# Fitting a helical minibinder to a bacterial tRNA-binding protein

How does a helix grip a surface where oily side chains, charges and exposed backbone lie side by side? Covering the oily groups pays, but covering a polar group takes away its water, so the binder must supply a partner in return. This site on a bacterial tRNA-binding protein poses that problem across its strands and loops.

The target: MISWDDFTKIDIRTGTVIAAEEFAGLKNPAIKLEIDFGVLGILKSSAQLTKLYQPADLVGKQIAAVVNFPPKQIKNFFSECLVLGVYGEDGAVTLLSVDKPVENGAKIG

The starting binder, 88 residues long: GLSDEELREDTRALIEYIRELVRRDPGVSRELIRELMVALQELIREIRSPELQAEMLAEATELRQEVARLVEEYEEERRRRHHHHHHH

Predicted structure:
């Protein structure tokens, strides 16, 4: 069982994908993202989205991400946030998004 | 270009500049804050040592958390003052 304090330690924000490209050379295919989080700046992420998305599908999309994990190194790339999604069959991941447009960096709670 | 040591020094100086700017004036332009954060992140990404880059990214994360809190508290206080006036 978690407390309210536990939940509030996770900083979840909305952001807009402004760039996306394939992450070459990985065992599991991934896409590198640059995401605009408003006053928090532009953060990079790597996410296993290739089953349902091509990079061009992602540019302009609003997504949800956890922004307060320690950076994670993947080869020579640092992932700075965790983009949230729903796991489906065969490793397919459907992105979480907002129902209506919101400001970049808006807090999810 | 700059050495990793020089990049670390410049990164920490920029972190302190942004921290002080927002602490003194949390109502400062949100676009200015965003541009400063982008500049900070570009500087960190020039660091060649993975260990040092990770350290600076962690320091930047702490800055982002403080900046977000200060800006959100300012906006909440501003809205509370407007709401209070409209109640009267």
């Amino acid at each position: 069982m978690i407390s309210w304090d536990d939940f509030t330690k996770i900083d979840i924000r909305t952001g807009t994908v402004i760039a996306a490209e394939e992450f070459a050379g990985l065992k599991n295919p991934a896409i590198k993202l640059e995401i605009d989080f408003g006053v928090l700046g532009i953060l990079k992420s790597s996410a296993q989205l290739t089953k349902l998305y091509q990079p061009a599908d992602l540019v302009g999309k609003q997504i949800a991400a956890v922004v307060n994990f320690p950076p994670k190194q993947i080869k020579n790339f640092f992932s700075e946030c965790l983009v949230l999604g729903v796991y489906g069959e065969d490793g397919a991941v459907t992105l979480l998004s907002v129902d209506k447009p919101v400001e970049n960096g808006a807090k999810i709670g | 270009g700059l050495s990793d040591e020089e990049l670390r020094e410049d990164t920490r100086a920029l972190i302190e500049y942004i921290r002080e700017l927002v602490r003194r004036d949390p109502g400062v332009s949100r676009e200015l804050i965003r541009e400063l954060m982008v500049a900070l992140q570009e500087l960190i990404r020039e660091i060649r040592s993975p260990e040092l880059q990770a350290e600076m990214l962690a320091e930047a994360t702490e800055l982002r958390q403080e900046v977000a809190r200060l800006v959100e508290e300012y906006e909440e206080e501003r809205r509370r003052r407007h709401h209070h006036h409209h109640h009267h």

All structures here are models, and each verdict on binding is a prediction drawn from the modeled interface, never a measurement.

The binder meets the target with its second helix (contacts from positions 30 to 45) and its third (from about 50 to 72). Each mutant is made from, and compared with, the reference: the best design so far. Binder residues are spelled out, while three-letter names such as Val39 belong to the target.

## Helix 2 and the strand edge

Q: Binder arginines 30 and 34 form salt bridges with the target's Glu103 and Asp36. Arginine 45 pairs with Glu80 and hydrogen-bonds to the Ile42 backbone. Were the binder to carry arginine 30 to valine, arginine 34 to threonine and arginine 45 to glutamine, how would it fare?

A: Likely far worse than the reference. The model finds no convincing placement on the target. Losing these charge pairs together is a plausible cause, though no single swap can be blamed.

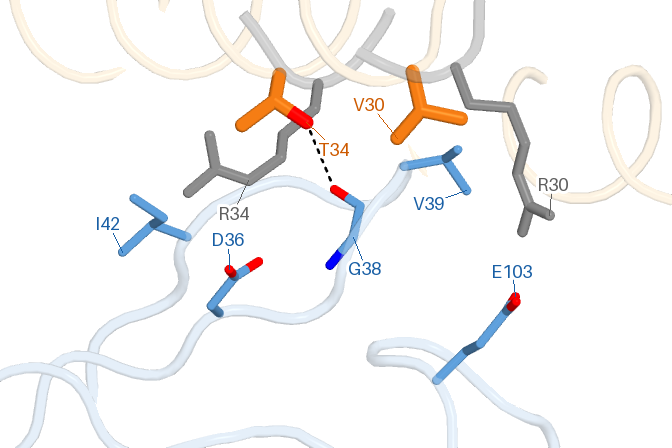
Arginine 34 to threonine and arginine 30 to valine near Asp36, Val39 and Glu103, with old side chains gray, new ones orange and target residues blue. Each close-up shows one of several predicted models, with close polar atoms joined by dashes; some don't hold up in repeat predictions, and the text doesn't count them.

Q: Arginine 45 also lies against the target's Lys44, positive beside positive. How is binding affected by arginine 45 to tyrosine alone?

A: Positively, the model predicts, and this mutant becomes the reference. The ring rests on Lys44 and Glu80, and both tyrosine 45 and glutamine 41 hydrogen-bond to Glu80. Tyrosine probably relieves the repulsion while still offering the acid a partner.

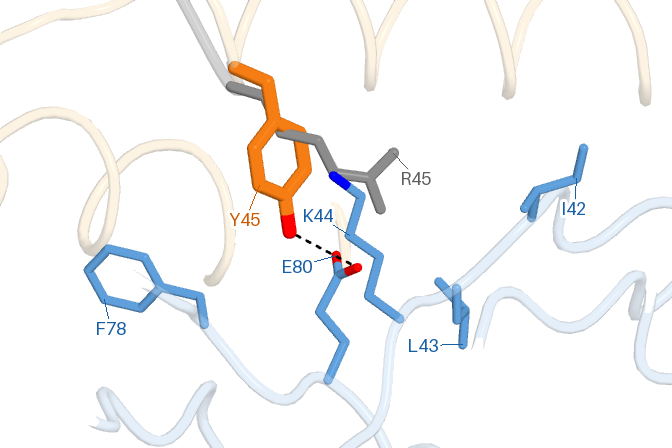
Arginine 45 to tyrosine beside Lys44 and Glu80.

Q: Arginine 34 pairs with Asp36, alanine 54 touches Phe78, and leucine 57 covers Pro71 and Phe78. Arginine 34 to tyrosine, alanine 54 to isoleucine and leucine 57 to valine: keep or toss?

A: Toss; predicted binding worsens greatly. Tyrosine spreads from Asp36 to Ile42 but makes no salt bridge. Isoleucine stays on Phe78, while valine loses it. The extra packing apparently cannot repay these losses.

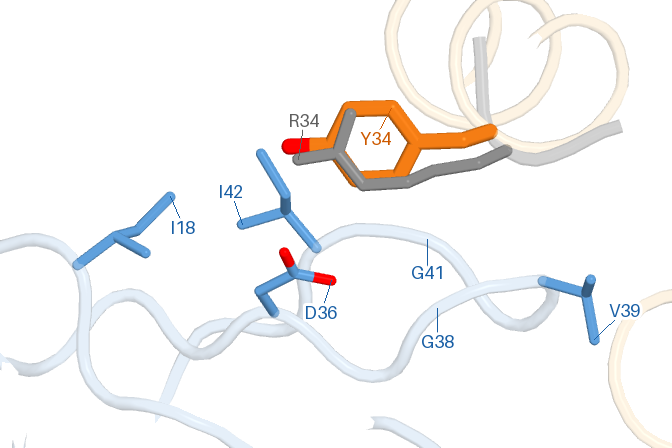
Arginine 34 to tyrosine near Asp36, Gly38 and Ile42.

## Helix 3 and its neighbors across the site

Q: Arginine 64 lies across the target's Leu40 and Leu43. With arginine 64 to phenylalanine, how would the binder fare?

A: Likely far worse, with no reliable bound arrangement. Leucines might seem to invite a ring, but arginine offers a flexible, oily stem with a water-loving tip. A rigid ring may not fit the same space.

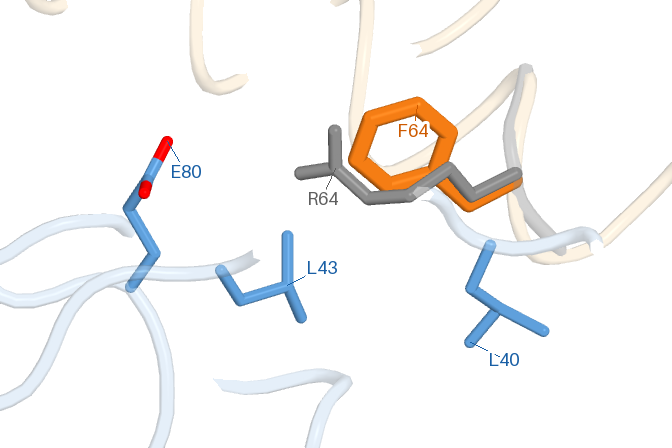
Arginine 64 to phenylalanine beside Leu40, Leu43 and Glu80.

Q: Alanine 54 touches Phe78. What does alanine 54 to glutamine do to binding?

A: Little, by prediction, so the reference stands. Glutamine keeps Phe78 and adds a hydrogen bond to the Pro71 backbone, which may merely replace bonds to water.

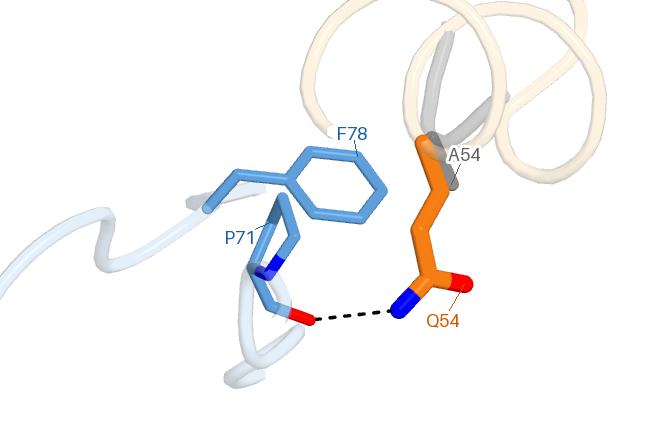
Alanine 54 to glutamine beside Pro71 and Phe78.

Q: Methionine 37 and alanine 68 both touch Leu40, and tyrosine 45 meets Lys44 and Glu80. Methionine 37 to tyrosine, tyrosine 45 to alanine and alanine 68 to aspartate: keep or toss?

A: Toss; computed binding falls steeply, and the docking is uncertain. Removing the ring at 45 could be responsible, as could crowding Leu40 or placing a charge against it.

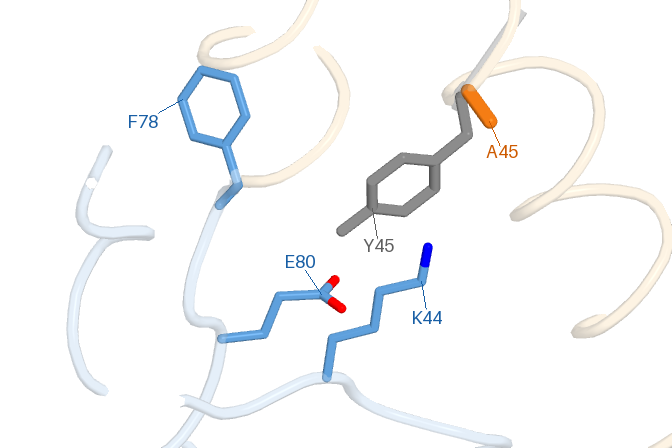
Tyrosine 45 to alanine near Lys44 and Glu80, with the mutant laid onto the earlier design's pose.

Q: Glutamine 65 hydrogen-bonds to the target's Asp11 and leans on Asn68. How would glutamine 65 to glutamate compare with the reference?

A: Likely worse. The Asn68 contact survives, and threonine 61 joins it, but Asp11 is lost. Glutamate has nearly the same shape, so the probable cause is a hydrogen-bond donor giving way to a charge that repels aspartate.

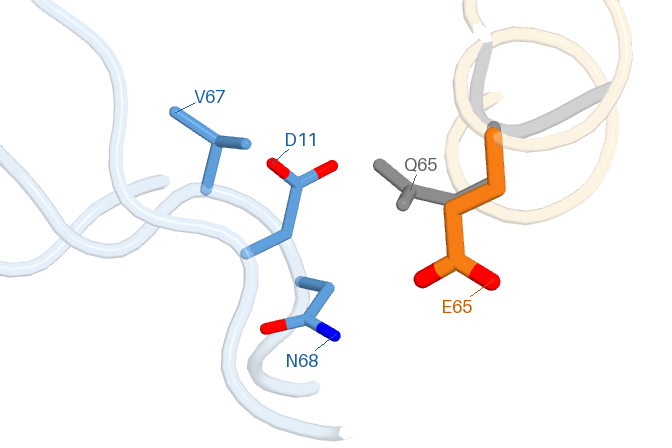
Glutamine 65 to glutamate near Asp11 and Asn68.

Q: Arginine 34 pairs with Asp36, tyrosine 45 bonds to Glu80, alanine 54 touches Phe78, and glutamate 72 pairs with Arg13. How is binding affected by arginine 34 to lysine, tyrosine 45 to phenylalanine, alanine 54 to phenylalanine and glutamate 72 to aspartate?

A: It isn't, really, in the model, and none is adopted. Both salt bridges persist. The ring at 45 keeps Lys44 but loses Glu80, while the ring at 54 adds Pro71. Each change may be mild, or gains and losses may cancel.

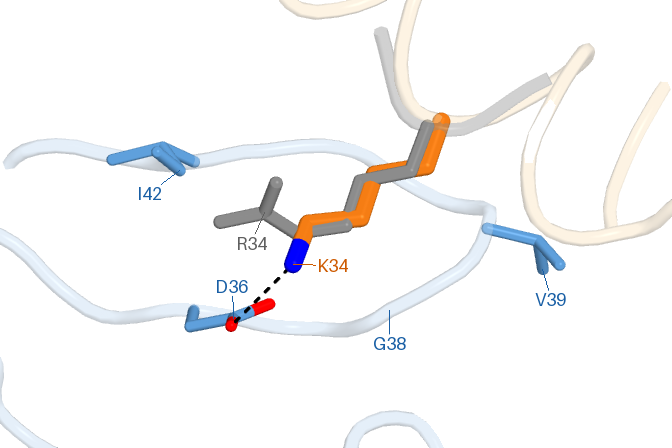
Arginine 34 to lysine beside Asp36 and Gly38.

Q: Positions 34 and 45 still hold Asp36 and Glu80, and glutamine 53 rests on Phe78. Arginine 34 to glutamine, tyrosine 45 to phenylalanine and glutamine 53 to glutamate: keep or toss?

A: Toss; binding is predicted to worsen. Glutamate keeps Phe78, and phenylalanine again loses Glu80. Glutamine 34 hydrogen-bonds to Asp36 and the Gly38 backbone, but without a charge. The contrast with lysine suggests that charge matters here, although the accompanying swaps differ.

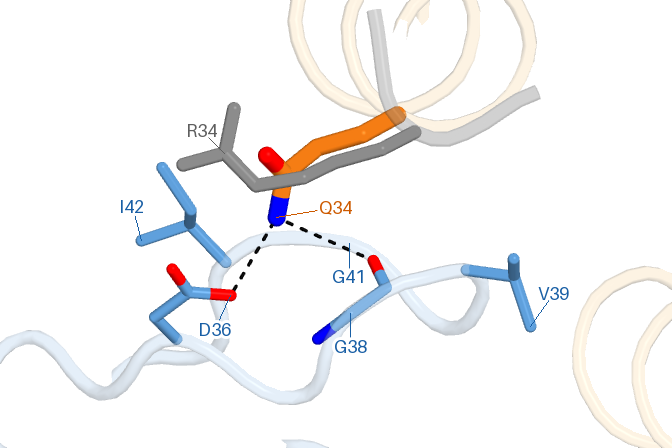
Arginine 34 to glutamine beside Asp36 and Gly38.

## The two ends of helix 3

Q: Proline 50 only grazes Gln73 and Phe78, alanine 58 hardly reaches Pro71, and glutamate 72 pairs with Arg13. Given proline 50 to leucine, alanine 58 to arginine and glutamate 72 to aspartate, how would the binder fare?

A: Likely better, and all three enter the reference. Leucine reaches Asn76, arginine lies on Pro71, and aspartate keeps the salt bridge, though tyrosine 45 packs less against Glu80. Longer side chains may be filling gaps, but the credit is shared.

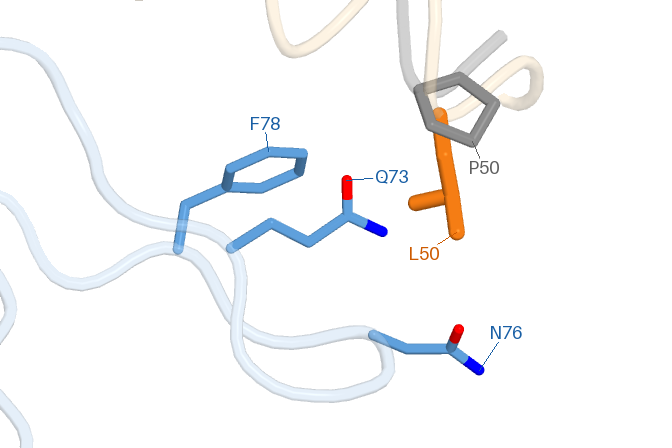
Proline 50 to leucine near Gln73, Asn76 and Phe78.

Q: Glutamine 41 bonds to the Ile42 backbone and Glu80, alanine 68 skims Asp11, Arg13 and Leu40, and aspartate 72 pairs with Arg13. How is binding affected by glutamine 41 to leucine, alanine 68 to phenylalanine and aspartate 72 to tyrosine?

A: Very negatively, the model suggests. Phenylalanine reaches Arg13 and Lys107, but leucine cannot make glutamine's hydrogen bonds, tyrosine finds no lasting partner, and arginine 30 leaves Val39. Stranded polar groups on the target probably contribute.

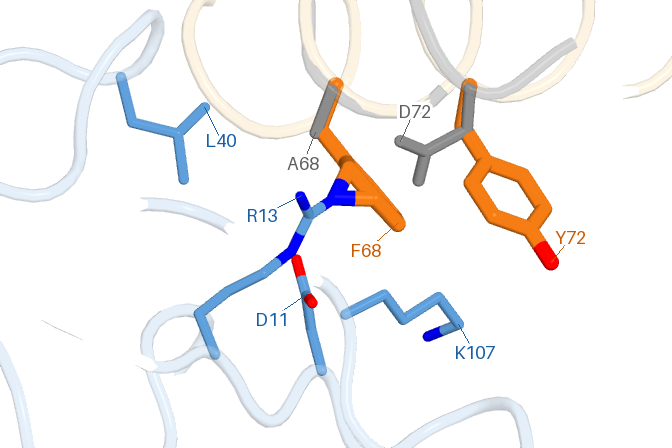
Alanine 68 to phenylalanine and aspartate 72 to tyrosine near Arg13 and Lys107.

Q: Arginine 30 holds Val39 and Glu103, methionine 37 covers Leu40, glutamine 41 bonds to Ile42 and Glu80, and alanine 68 sits lightly by Arg13. Arginine 30 to asparagine, methionine 37 to threonine, glutamine 41 to tyrosine and alanine 68 to tryptophan: keep or toss?

A: Toss; expected binding drops sharply. Tryptophan meets Arg13 and Leu40, but the Glu103 bridge goes, positions 37 and 41 scarcely touch the target, and valine 38 leaves Ile42. Helix 2 seems to lose much of its grip.

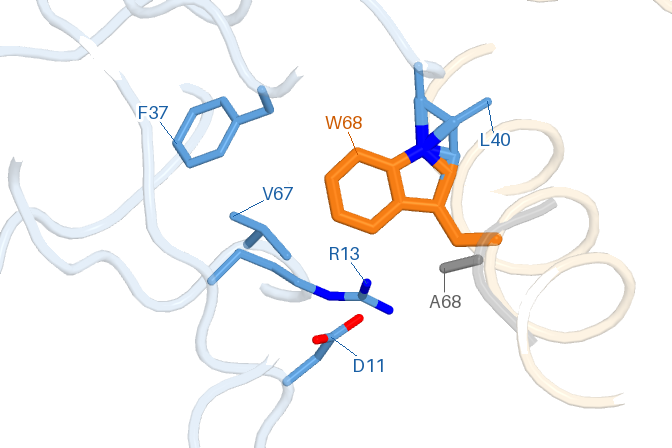
Alanine 68 to tryptophan near Arg13 and Leu40.

Q: Alanine 68 makes only glancing contact with Asp11, Arg13 and Leu40. How would alanine 68 to tyrosine fare on its own?

A: Likely far worse. Yet tyrosine presses on Arg13, Val39 and Leu40 and hydrogen-bonds to the Gly105 backbone, so the contacts do not explain the loss. Perhaps a larger residue disturbs how the helices sit, which would also fit the other mutants at 68.

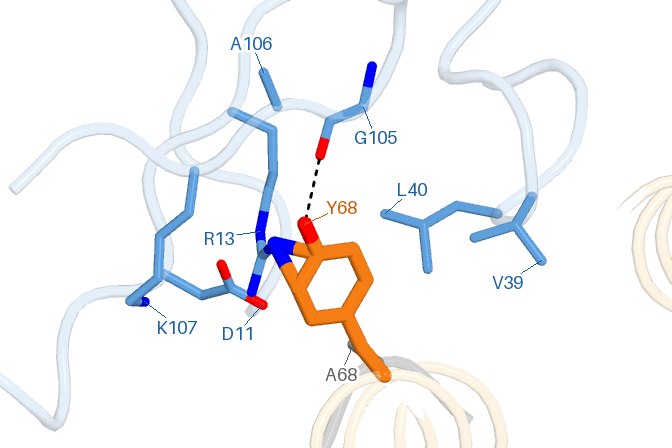
Alanine 68 to tyrosine among Arg13, Val39, Leu40 and Gly105.

Q: Tyrosine 45 bonds to Glu80, arginine 58 rests on Pro71, and alanine 68 brushes Leu40. What happens to binding with tyrosine 45 to phenylalanine, arginine 58 to lysine and alanine 68 to glutamine?

A: It suffers heavily, by prediction. Phenylalanine touches Glu80 without bonding, lysine nearly loses Pro71, and glutamine meets Arg13 and Leu40. Arginine 64 gains a bridge to Glu80, to no avail. Enlarging 68 is again a suspect.

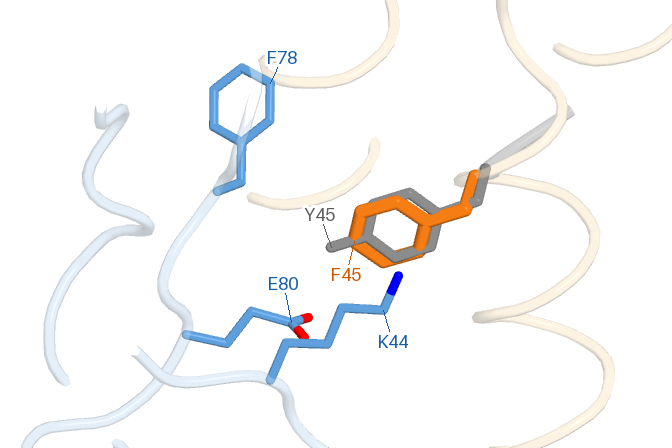
Tyrosine 45 to phenylalanine beside Lys44 and Glu80.

## The patches around Val39 and Phe78

Q: Arginine 30 and isoleucine 33 share Val39, methionine 37 covers Leu40, and glutamine 65 touches Asn68. Arginine 30 to leucine, isoleucine 33 to tryptophan, methionine 37 to asparagine and glutamine 65 to threonine: keep or toss?

A: Toss; modeled binding is much poorer, with no trustworthy placement. The mutant gives up its partner for Glu103, adds bulk by Val39 and makes position 37 polar, any of which might hurt.

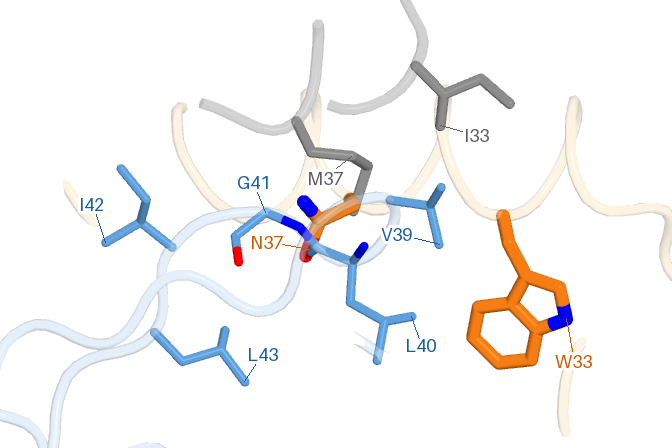
Methionine 37 to asparagine and isoleucine 33 to tryptophan near Val39 and Leu40.

Q: Tyrosine 45 meets Lys44 and Glu80, while glutamine 53 and leucine 57 rest on Phe78. Were the binder to carry tyrosine 45 to arginine, glutamine 53 to serine and leucine 57 to alanine, how would it fare?

A: Likely far worse. Arginine again faces the positive Lys44, glutamine 41 loses Glu80, and both shortened side chains leave Phe78. Repulsion and lost packing probably add up.

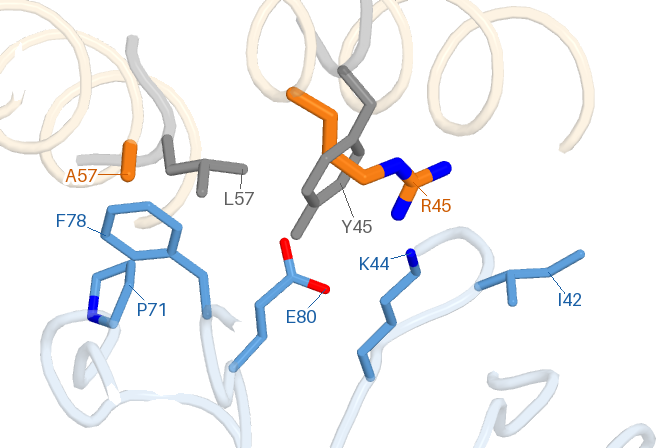
Tyrosine 45 to arginine and leucine 57 to alanine near Lys44, Pro71 and Phe78.

Q: Alanine 54 still touches Phe78. How is binding affected by alanine 54 to glutamate?

A: Hardly at all, in the prediction, so alanine stays. Glutamate keeps the contact, and leucine 50 now reaches Phe78 too. As with glutamine, the polar tip can presumably remain in water.

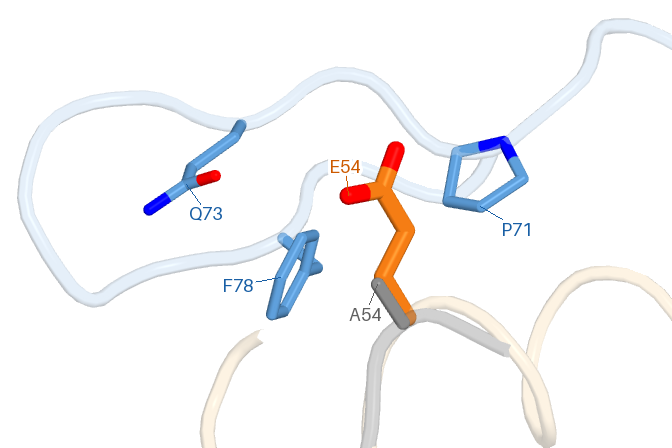
Alanine 54 to glutamate near Pro71 and Phe78.

Q: Arginine 30 holds Val39 and Glu103, valine 38 touches Ile42, alanine 54 touches Phe78, and alanine 60 has no regular partner. Arginine 30 to lysine, valine 38 to isoleucine, alanine 54 to glutamate and alanine 60 to lysine: keep or toss?

A: Keep; predicted binding improves, making this the reference. The first three positions retain their partners, and lysine 60 forms a salt bridge with Glu80, which glutamine 41 releases. Glutamate 54 alone changes little, so the new bridge is an appealing explanation, though it is never isolated.

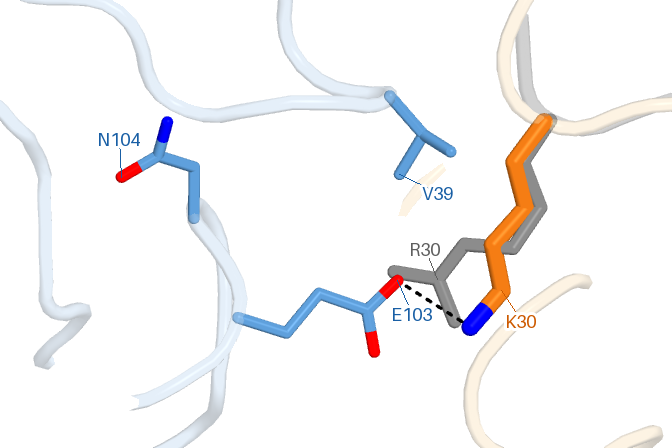
Arginine 30 to lysine beside Val39 and Glu103.

Q: Isoleucine 38 touches Ile42, glutamate 54 and leucine 57 rest on Phe78, and aspartate 72 pairs with Arg13. How would isoleucine 38 to leucine, glutamate 54 to arginine, leucine 57 to methionine and aspartate 72 to methionine fare?

A: Likely far worse than the reference. The first three keep their packing, and arginine adds a hydrogen bond to Gln73. But methionine 72 abandons Arg13 for Lys107, glutamine 41 loses its backbone bond, and leucine 50 leaves Phe78. The lost polar pairings may outweigh the additions.

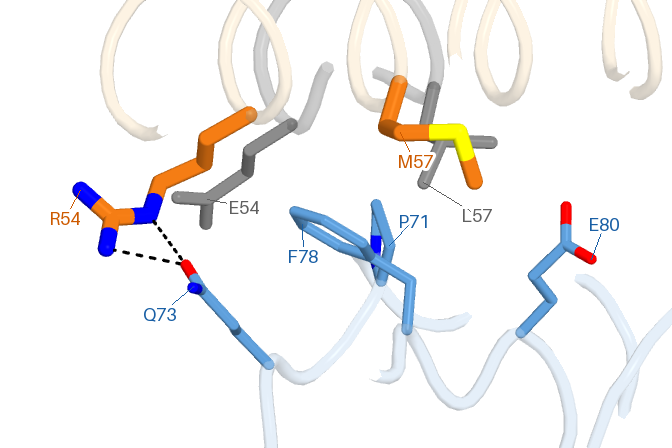
Leucine 57 to methionine and glutamate 54 to arginine near Pro71, Gln73 and Phe78.

## The whole interface

The best design is the mutant that introduces lysine 30, isoleucine 38, glutamate 54 and lysine 60, carrying forward tyrosine 45, leucine 50, arginine 58 and aspartate 72. It is predicted to bind far better than the start, with a confidently modeled interface.

Its sequence: GLSDEELREDTRALIEYIRELVRRDPGVSKELIRELMIALQELIYEIRSLELQEEMLREKTELRQEVARLVDEYEEERRRRHHHHHHH

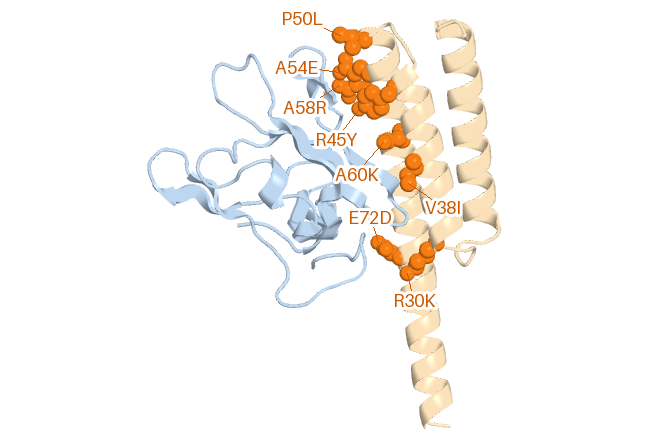
The final complex, target pale blue and binder pale orange, with side chains that differ from the start as orange spheres.

What does this target want? The predictions favor complementary charges: positive side chains at binder positions 30, 34 and 60 for the target's Glu103, Asp36 and Glu80, and an acid at 72 for Arg13. Between them, they favor oily residues at 33, 37 and 38 over Val39, Leu40 and Ile42, with glutamine 41 bonding to the strand's backbone. Side chains at 50, 53, 57 and 58 should be long enough to cover the patch around Pro71 and Phe78, while 54 is permissive. Much of this rests on grouped swaps.

Single swaps give the clearest guidance: the predictions favor tyrosine over arginine at 45 beside Lys44, arginine over phenylalanine at 64, glutamine over glutamate at 65, and a small residue at 68. They weigh against facing a charge with its like, adding bulk at 68, and trading polar pairings for extra packing.